Nanobody mutants against a response regulatory domain: mutations at the three binding loops

The target is a response regulatory domain-containing protein from the Bacteroidota/Chlorobiota group.

Target sequence: MSKDTVLVVEDDQLLREVIEDLLQIYEIKVKTVGSSIEADAWLEAHIPDIIICDLFLPTESGIQWLNKVSDRLIKRNSSVILLSADHQRTDEMLKDGPISPLVKHQLKKPFKNDELVRLINLLQVNT

Starting nanobody sequence: QVQLVESGGGPVEAGGSLRLSCAASGRLYKFADKAWFRQAPGKEREFLSVLRPPDRPASIADSVKGRFTMSRDPAKITVYLQMNGLKPEDTAVYYCAASDQLFSGRYEPQEHYSDWGQGTQVTVSS

Predicted complex (target, then binder):
Amino acid sequence: MSKDTVLVVEDDQLLREVIEDLLQIYEIKVKTVGSSIEADAWLEAHIPDIIICDLFLPTESGIQWLNKVSDRLIKRNSSVILLSADHQRTDEMLKDGPISPLVKHQLKKPFKNDELVRLINLLQVNT
Amino acid sequence: QVQLVESGGGPVEAGGSLRLSCAASGRLYKFADKAWFRQAPGKEREFLSVLRPPDRPASIADSVKGRFTMSRDPAKITVYLQMNGLKPEDTAVYYCAASDQLFSGRYEPQEHYSDWGQGTQVTVSS
């Protein structure tokens, strides 16, 4: 039962602050970043056990970025949670990409704050 | 899930002031939208004000802007509604409400809020 590190990639600063505070109360190790560029820098020294990634990032889709970094995530067997407003569009973007097997859940916005925590705890037990 | 208890209501003369308090419990209350509503007899619940995390200034409904203010004591998990210049039409049951949803752009509909107090009566006499 190792303490897993969660990486959150979300461009909304207010949501990043809320998610970070929420996860810290539950003693979940978390790093939040606002862009794929910041995420790439963090990944040079760390590999998360769980990535929570917004479908739309400032410069590229979250899925396109996740596919680009998928080799390290696959090696770690990281779990991916996608944040999105539209599940249908997400399904089209996931098809045939290397990140697709690692995507364990899709959270539709808006979502309950305790739902995110429960999902993380579920993945930590199973990984 | 949060438990909410309102207090501070009662009778007041027109032009007077009241300060309502909402005591909250639950470990997730810090992350909730926190709102005041009121309901006059025979009417739907009316949105009055909301404080959204993290510590943003309150949004106040136009109908009470300039007369009502909402505040929070973060150290004591209590929110307040200061009501000044009260009028007979402010007579209602006042409710504290909390939402556990993130990323919602809508905070005025009562359906946004998952937890409600029992209410406190405010009666403004002419």

Everything said here about structure, binding and ranking comes from computer prediction, not from measurement.

1. The incumbent is the starting nanobody, and its mutant carries leucine 28 to proline in CDR1. The model gives the incumbent no dependable placement on the target, so what Leu28 touches is unknown. Does a compact proline serve better than a longer, greasy leucine? Result: The mutant ranks worse, and Leu28 stays. The new model is no more dependable than the old, so there are no contacts to explain the drop.

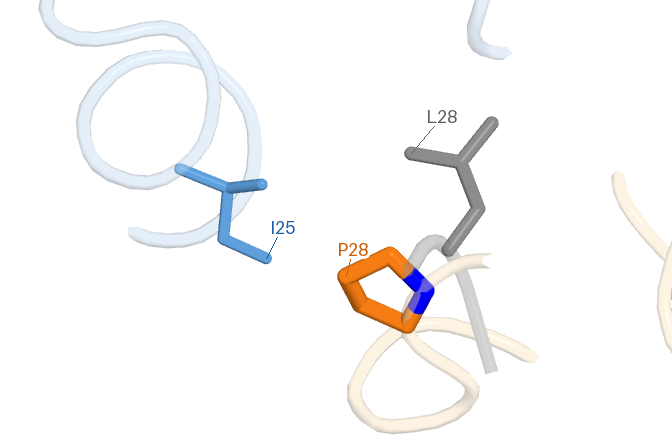
Close-up of leucine 28 to proline, with the old binder laid onto the new pose, the old side chain in gray, the new one in orange and the target's Ile25 in blue. In every panel, a dashed line is a polar contact in that particular model; the text follows the consensus of the predictions, so the two can differ.

2. Two CDR1 mutations come together: arginine 27 to valine and lysine 30 to asparagine. The partners of Arg27 and Lys30 are again unresolved in the incumbent. What happens when both positive charges are removed? Result: Predicted affinity is lower, and the incumbent is kept. Losing the two charges may be the cause, but no reliable contacts emerge to confirm it, and the pair cannot be separated.

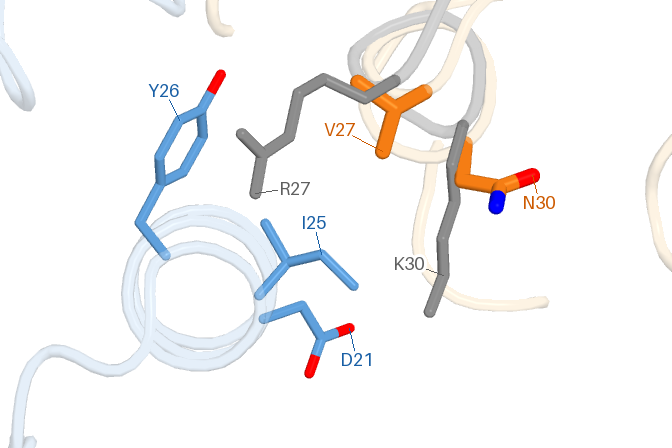
Close-up of arginine 27 to valine and lysine 30 to asparagine, with the target's Asp21, Ile25 and Tyr26.

3. This mutant joins leucine 28 to proline in CDR1 with leucine 102 to isoleucine in CDR3. Neither leucine has a known partner in the incumbent. Isoleucine is as greasy as leucine but branches closer to the backbone. Can that change of shape make the pair worthwhile? Result: The calculation disfavors the double mutant, and neither mutation is carried forward. Proline 28 also ranks worse alone, so it may be the burden here, but without a trustworthy model the part played by Ile102 stays open.

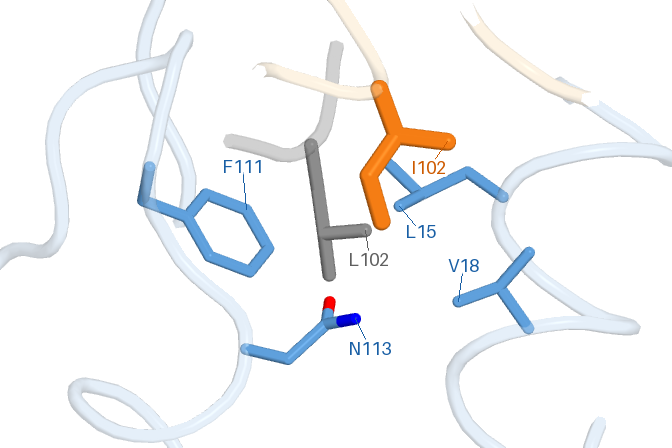
Close-up of leucine 102 to isoleucine, with the target's Leu15, Val18, Phe111 and Asn113.

4. In CDR3, aspartate 100 to asparagine removes a negative charge while keeping a polar side chain of similar size. The surroundings of Asp100 are not yet defined. Does the charge matter? Result: The mutation is expected to hurt, and Asp100 remains. The interface is still unresolved, so the contacts offer no reason.

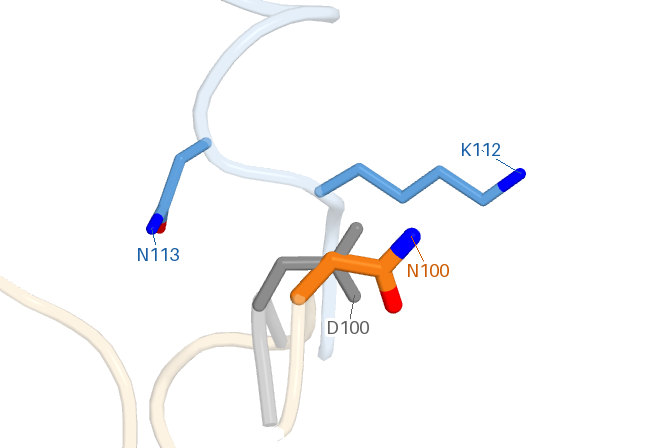
Close-up of aspartate 100 to asparagine, with the target's Lys112 and Asn113.

5. Leucine 102 to alanine trims a CDR3 side chain to a single methyl group. The incumbent's model cannot say what Leu102 covers. Is the extra bulk needed? Result: The predicted effect is negative, and Leu102 stays. A likely reason is the loss of greasy surface, although no dependable contacts show this directly.

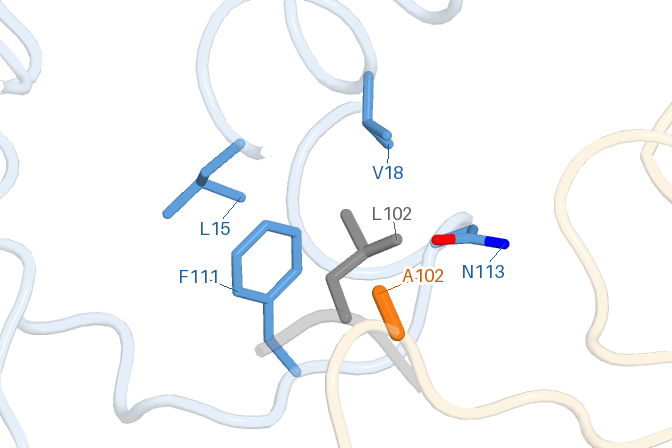
Close-up of leucine 102 to alanine, with the target's Leu15, Val18, Phe111 and Asn113.

6. Serine 104 to phenylalanine puts a large aromatic ring in CDR3 where a small polar side chain stood. The contacts of Ser104 are undefined in the incumbent. Is there room, and use, for the ring? Result: The mutant ranks worse, so the serine is retained. The ring may simply be too large for this spot, but the model is too uncertain to show a clash.

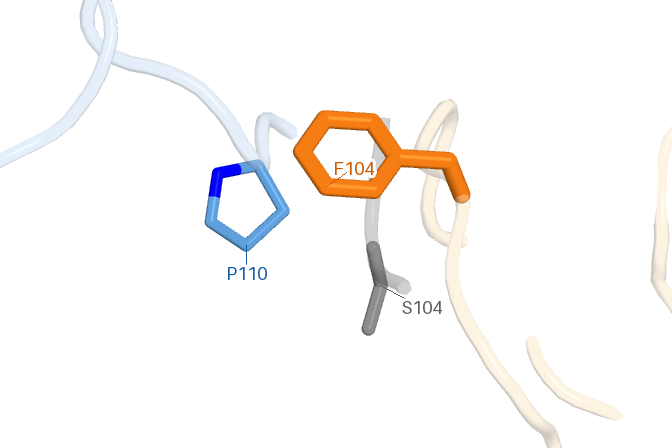
Close-up of serine 104 to phenylalanine, with the target's Pro110.

7. Phenylalanine 31 to valine in CDR1 is paired with leucine 102 to isoleucine in CDR3. The incumbent shows no reliable partner for Phe31 or Leu102. The first mutation swaps an aromatic ring for a small branched side chain, and the second keeps the size and changes the shape. How do they fare together? Result: Predicted affinity is much higher, and this mutant becomes the incumbent. The interface now resolves. Val31 sits against the target's helix residues Val18, Asp21 and Leu22. Ile102 meets Val18, Phe111 and Asn113, and its backbone hydrogen-bonds with the backbone of Phe111. Small, branched, greasy side chains seem to suit this largely nonpolar patch, but the credit belongs to the pair, since neither mutation is tested alone.

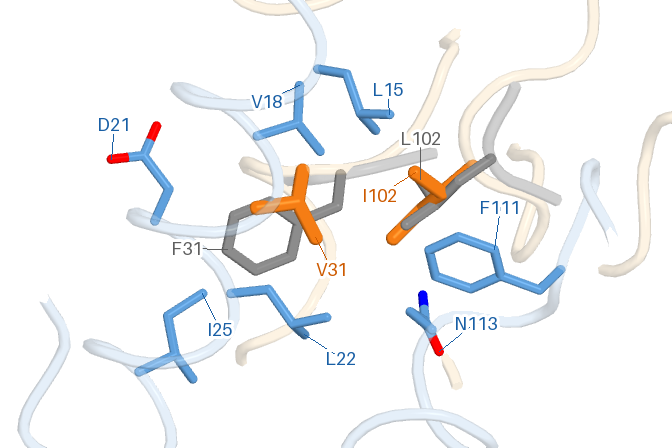
Close-up of leucine 102 to isoleucine and phenylalanine 31 to valine, with the target's Leu15, Val18, Asp21, Leu22, Ile25, Phe111 and Asn113.

8. With Val31 and Ile102 in place, leucine 28 to proline is tried again. Leu28 now has a visible partner, the target's Tyr26 on a helix. Does proline do any better in this setting? Result: The mutation is strongly disfavored by the calculation, and Leu28 stays. Pro28 loses Tyr26 and lies against Leu22 and Asn113 instead. The likely reason is that the smaller side chain cannot cover the aromatic Tyr26 as leucine does.

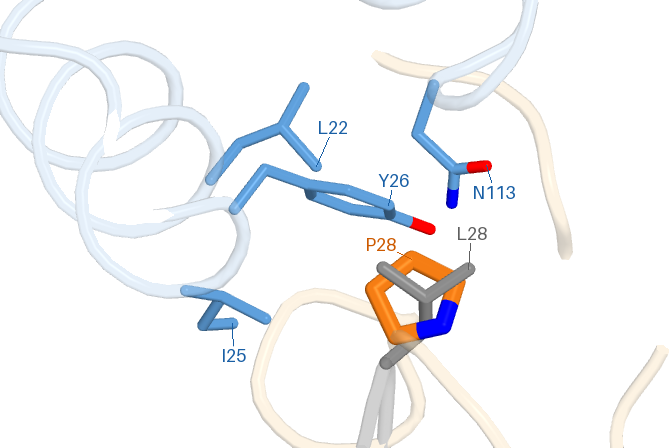
Close-up of leucine 28 to proline, with the target's Leu22, Ile25, Tyr26 and Asn113.

9. Aspartate 100 to asparagine also returns. In the incumbent, Asp100 lies beside the target's Lys112, and its backbone hydrogen-bonds with the backbone of Asn113. Does removing the negative charge next to a lysine weaken the fit? Result: The mutant ranks about level with the incumbent, which is kept. Asn100 preserves both the contact with Lys112 and the backbone hydrogen bond. In this pose, a polar side chain of that size appears to be enough, with or without the charge.

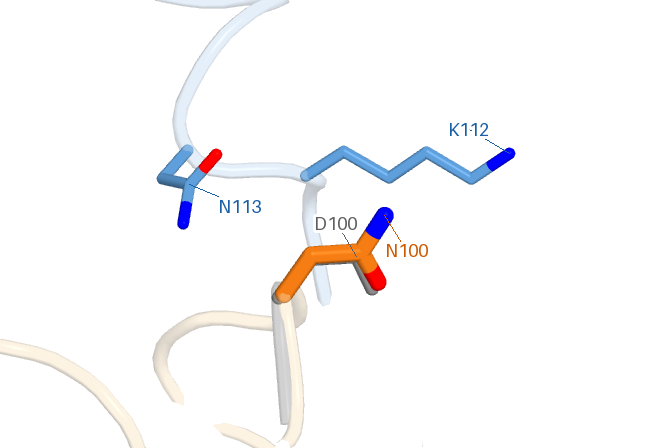
Close-up of aspartate 100 to asparagine, with the target's Lys112 and Asn113.

10. The same position now receives a longer, nonpolar side chain: aspartate 100 to methionine. At stake are the contact with Lys112 and the backbone bond to Asn113. Can a greasy residue hold this place? Result: The mutation is expected to hurt badly, and Asp100 stays. The model no longer settles on a dependable pose. Losing a polar side chain beside the charged Lys112 is a plausible cause, and it agrees with the tolerance for asparagine.

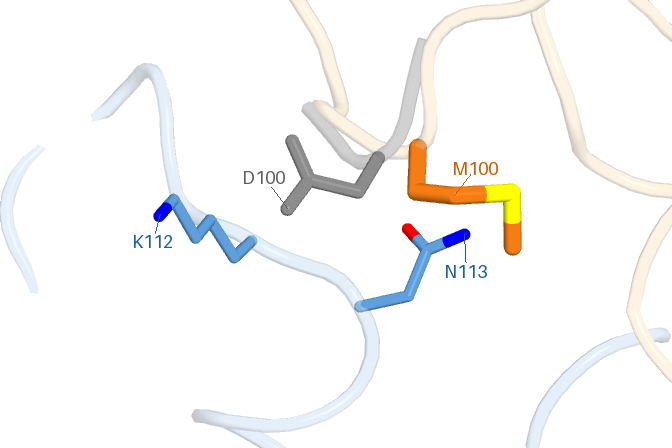
Close-up of aspartate 100 to methionine, with the target's Lys112 and Asn113.

11. This mutant combines arginine 27 to phenylalanine in CDR1 with phenylalanine 103 to lysine in CDR3. In the incumbent, Arg27 lies along the target's Ile25 and Tyr26, while Phe103 rests on Asp12, Leu15 and Lys109. What follows when a charge gives way to a ring at one site and a ring to a charge at the other? Result: Predicted affinity is far lower, and the mutant is dropped. The placement on the target becomes undependable. Setting a positive charge near the target's Lys109 may contribute, but the two mutations cannot be told apart.

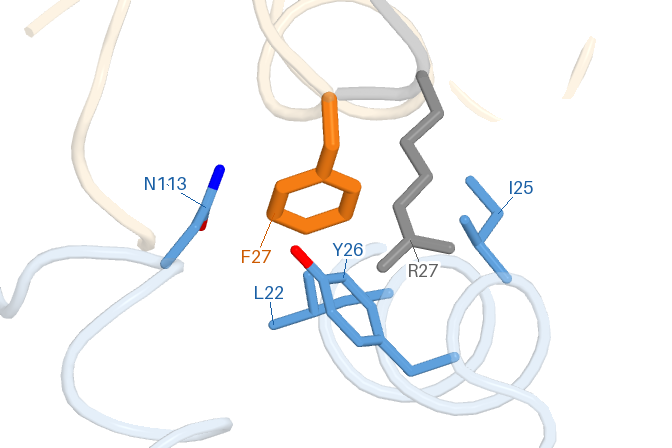
Close-up of arginine 27 to phenylalanine, with the target's Leu22, Ile25, Tyr26 and Asn113.

12. Serine 104 to leucine tests a greasy side chain smaller than phenylalanine. Ser104 sits against the target's Pro110, in a loop. Would leucine grip that proline more firmly? Result: It ranks worse, and Ser104 stays. Leu104 makes only a slight contact with Pro110, even though the backbone of Asp100 gains a hydrogen bond to Asn113. As with phenylalanine, the added bulk probably does not fit well here.

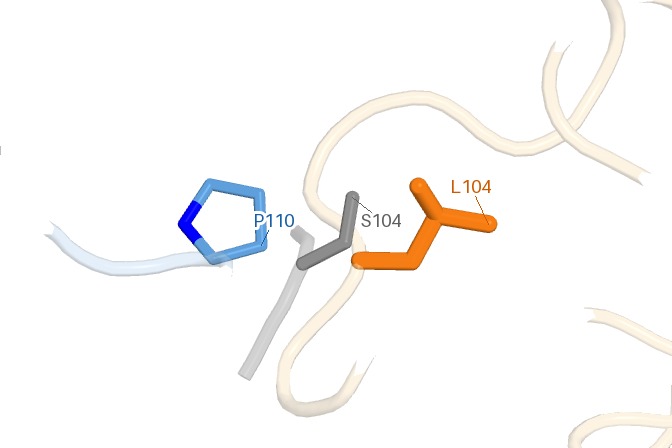
Close-up of serine 104 to leucine, with the target's Pro110.

13. Arginine 27 to lysine keeps the positive charge and changes the group that bears it. Arg27 touches Ile25 and Tyr26 on the target. Is charge alone what this position supplies? Result: The predicted effect is negative, and the arginine is kept. Lys27 touches the same two residues, so the contacts do not explain the loss. It does suggest that a positive charge by itself is not enough.

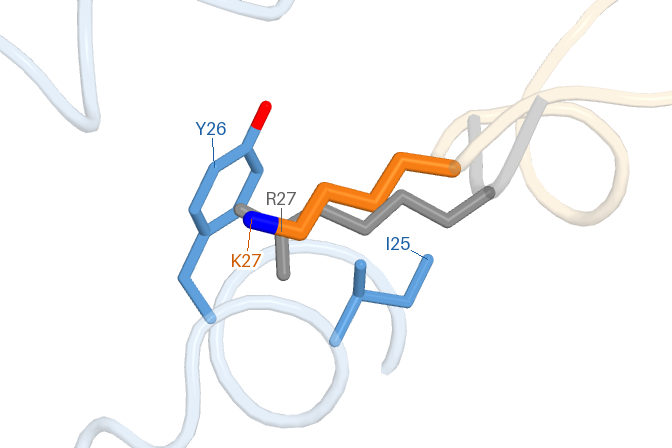
Close-up of arginine 27 to lysine, with the target's Ile25 and Tyr26.

14. Alanine 32 to methionine lengthens a small CDR1 side chain. Ala32 has no steady contact with the target. Can a longer, nonpolar side chain find something to do? Result: The mutation is favored by the calculation, and the mutant becomes the incumbent. Met32 just reaches the target's Asn113. Its greater length may account for the gain, but so light a contact is thin evidence.

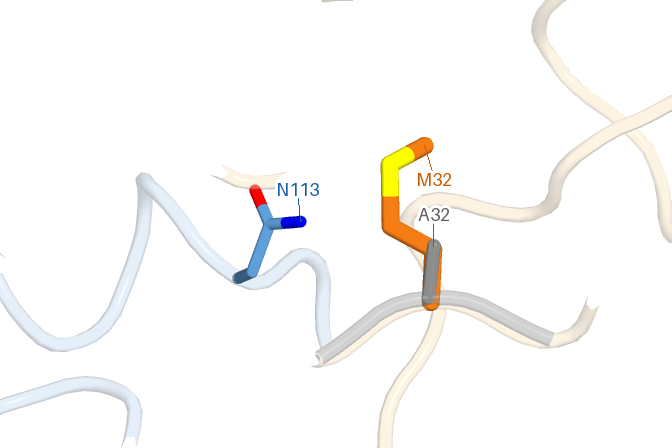
Close-up of alanine 32 to methionine, with the target's Asn113.

15. With Met32 now included, proline 54 to leucine in CDR2 is joined to aspartate 100 to asparagine in CDR3. Pro54 rests on the target's Leu14 and Glu17, and Asp100 keeps its place by Lys112 and Asn113. Does a larger greasy side chain at 54 add useful cover? Result: The double mutant ranks far worse and is set aside. Leu54 keeps both contacts and adds Val18, while Asn100 keeps those of Asp100, so the contacts do not explain the fall. Asn100 alone is about neutral in the previous incumbent, which points toward Leu54 without proving it.

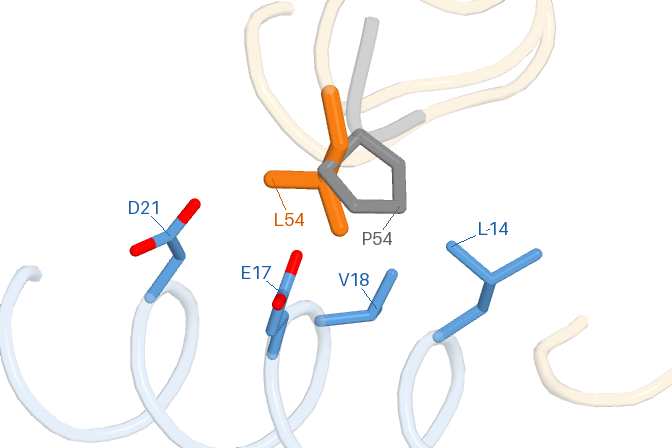
Close-up of proline 54 to leucine, with the target's Leu14, Glu17, Val18 and Asp21.

16. Both CDR2 prolines change at once: proline 53 to valine and proline 54 to leucine. Pro53 lies against Val18, and Pro54 against Leu14 and Glu17. Can two other nonpolar residues replace them? Result: The pair is expected to hurt severely, and both prolines remain. Val53 still meets Val18, while Leu54 gives up Glu17 and touches Leu14, Leu15 and Val18. Greasy contact is not lacking, so the contacts leave the result unexplained, and the two effects cannot be separated.

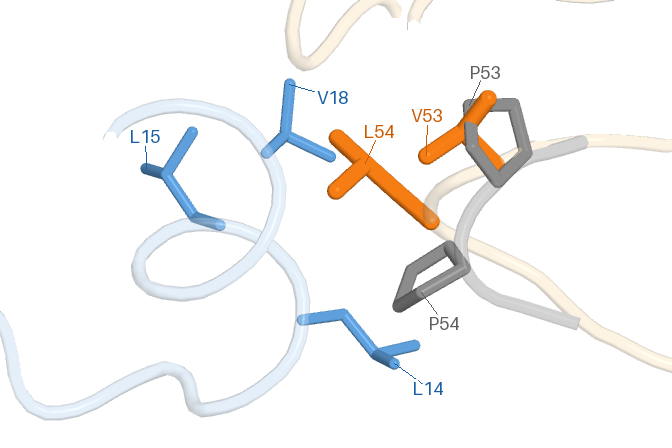
Close-up of proline 54 to leucine and proline 53 to valine, with the old binder laid onto the new pose and the target's Leu14, Leu15 and Val18.

The best design overall is the mutant with Val31, Met32 and Ile102, which ranks far better than the starting nanobody and has a confidently predicted interface.

Final nanobody sequence: QVQLVESGGGPVEAGGSLRLSCAASGRLYKVMDKAWFRQAPGKEREFLSVLRPPDRPASIADSVKGRFTMSRDPAKITVYLQMNGLKPEDTAVYYCAASDQIFSGRYEPQEHYSDWGQGTQVTVSS

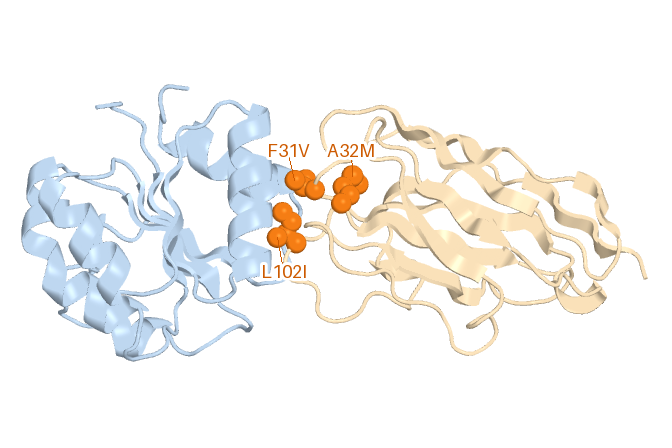
The whole final complex, with the target in pale blue, the binder in pale orange and the side chains that differ from the start as orange spheres.

What this target wants from a binder

The predictions favor a binder that covers a greasy helical surface, including Leu14, Val18, Leu22, Ile25 and Tyr26, and also reaches the loop from Lys109 to Lys112 and the neighboring Asn113. In CDR1, they favor arginine at 27, where even lysine ranks worse, and leucine at 28, where proline fails in both settings. Valine at 31 and isoleucine at 102 suit the nonpolar patch around Val18, but their gain is shared, and Ile102 does not rescue a mutant that also carries Pro28. Alanine at 102 appears too small. Methionine at 32 helps, for reasons only faintly visible.

In CDR3, position 100 calls for a polar side chain beside Lys112: aspartate is the safe choice, asparagine is neutral in the resolved pose but worse in the starting design, and methionine is poor. Position 104 prefers small serine to leucine or phenylalanine. Phe103 rests on Leu15 and Lys109, and a lysine there is doubtful, though it is tested only alongside another mutation. In CDR2, the predictions favor keeping Pro53 and Pro54 together. Leucine at 54 appears in two poor mutants, each with a partner, so the warning is strong but not isolated. Arg56, which lies on Leu14, is untested. The broad lesson is to match size and polarity position by position, because extra greasy contact does not by itself improve the predicted ranking.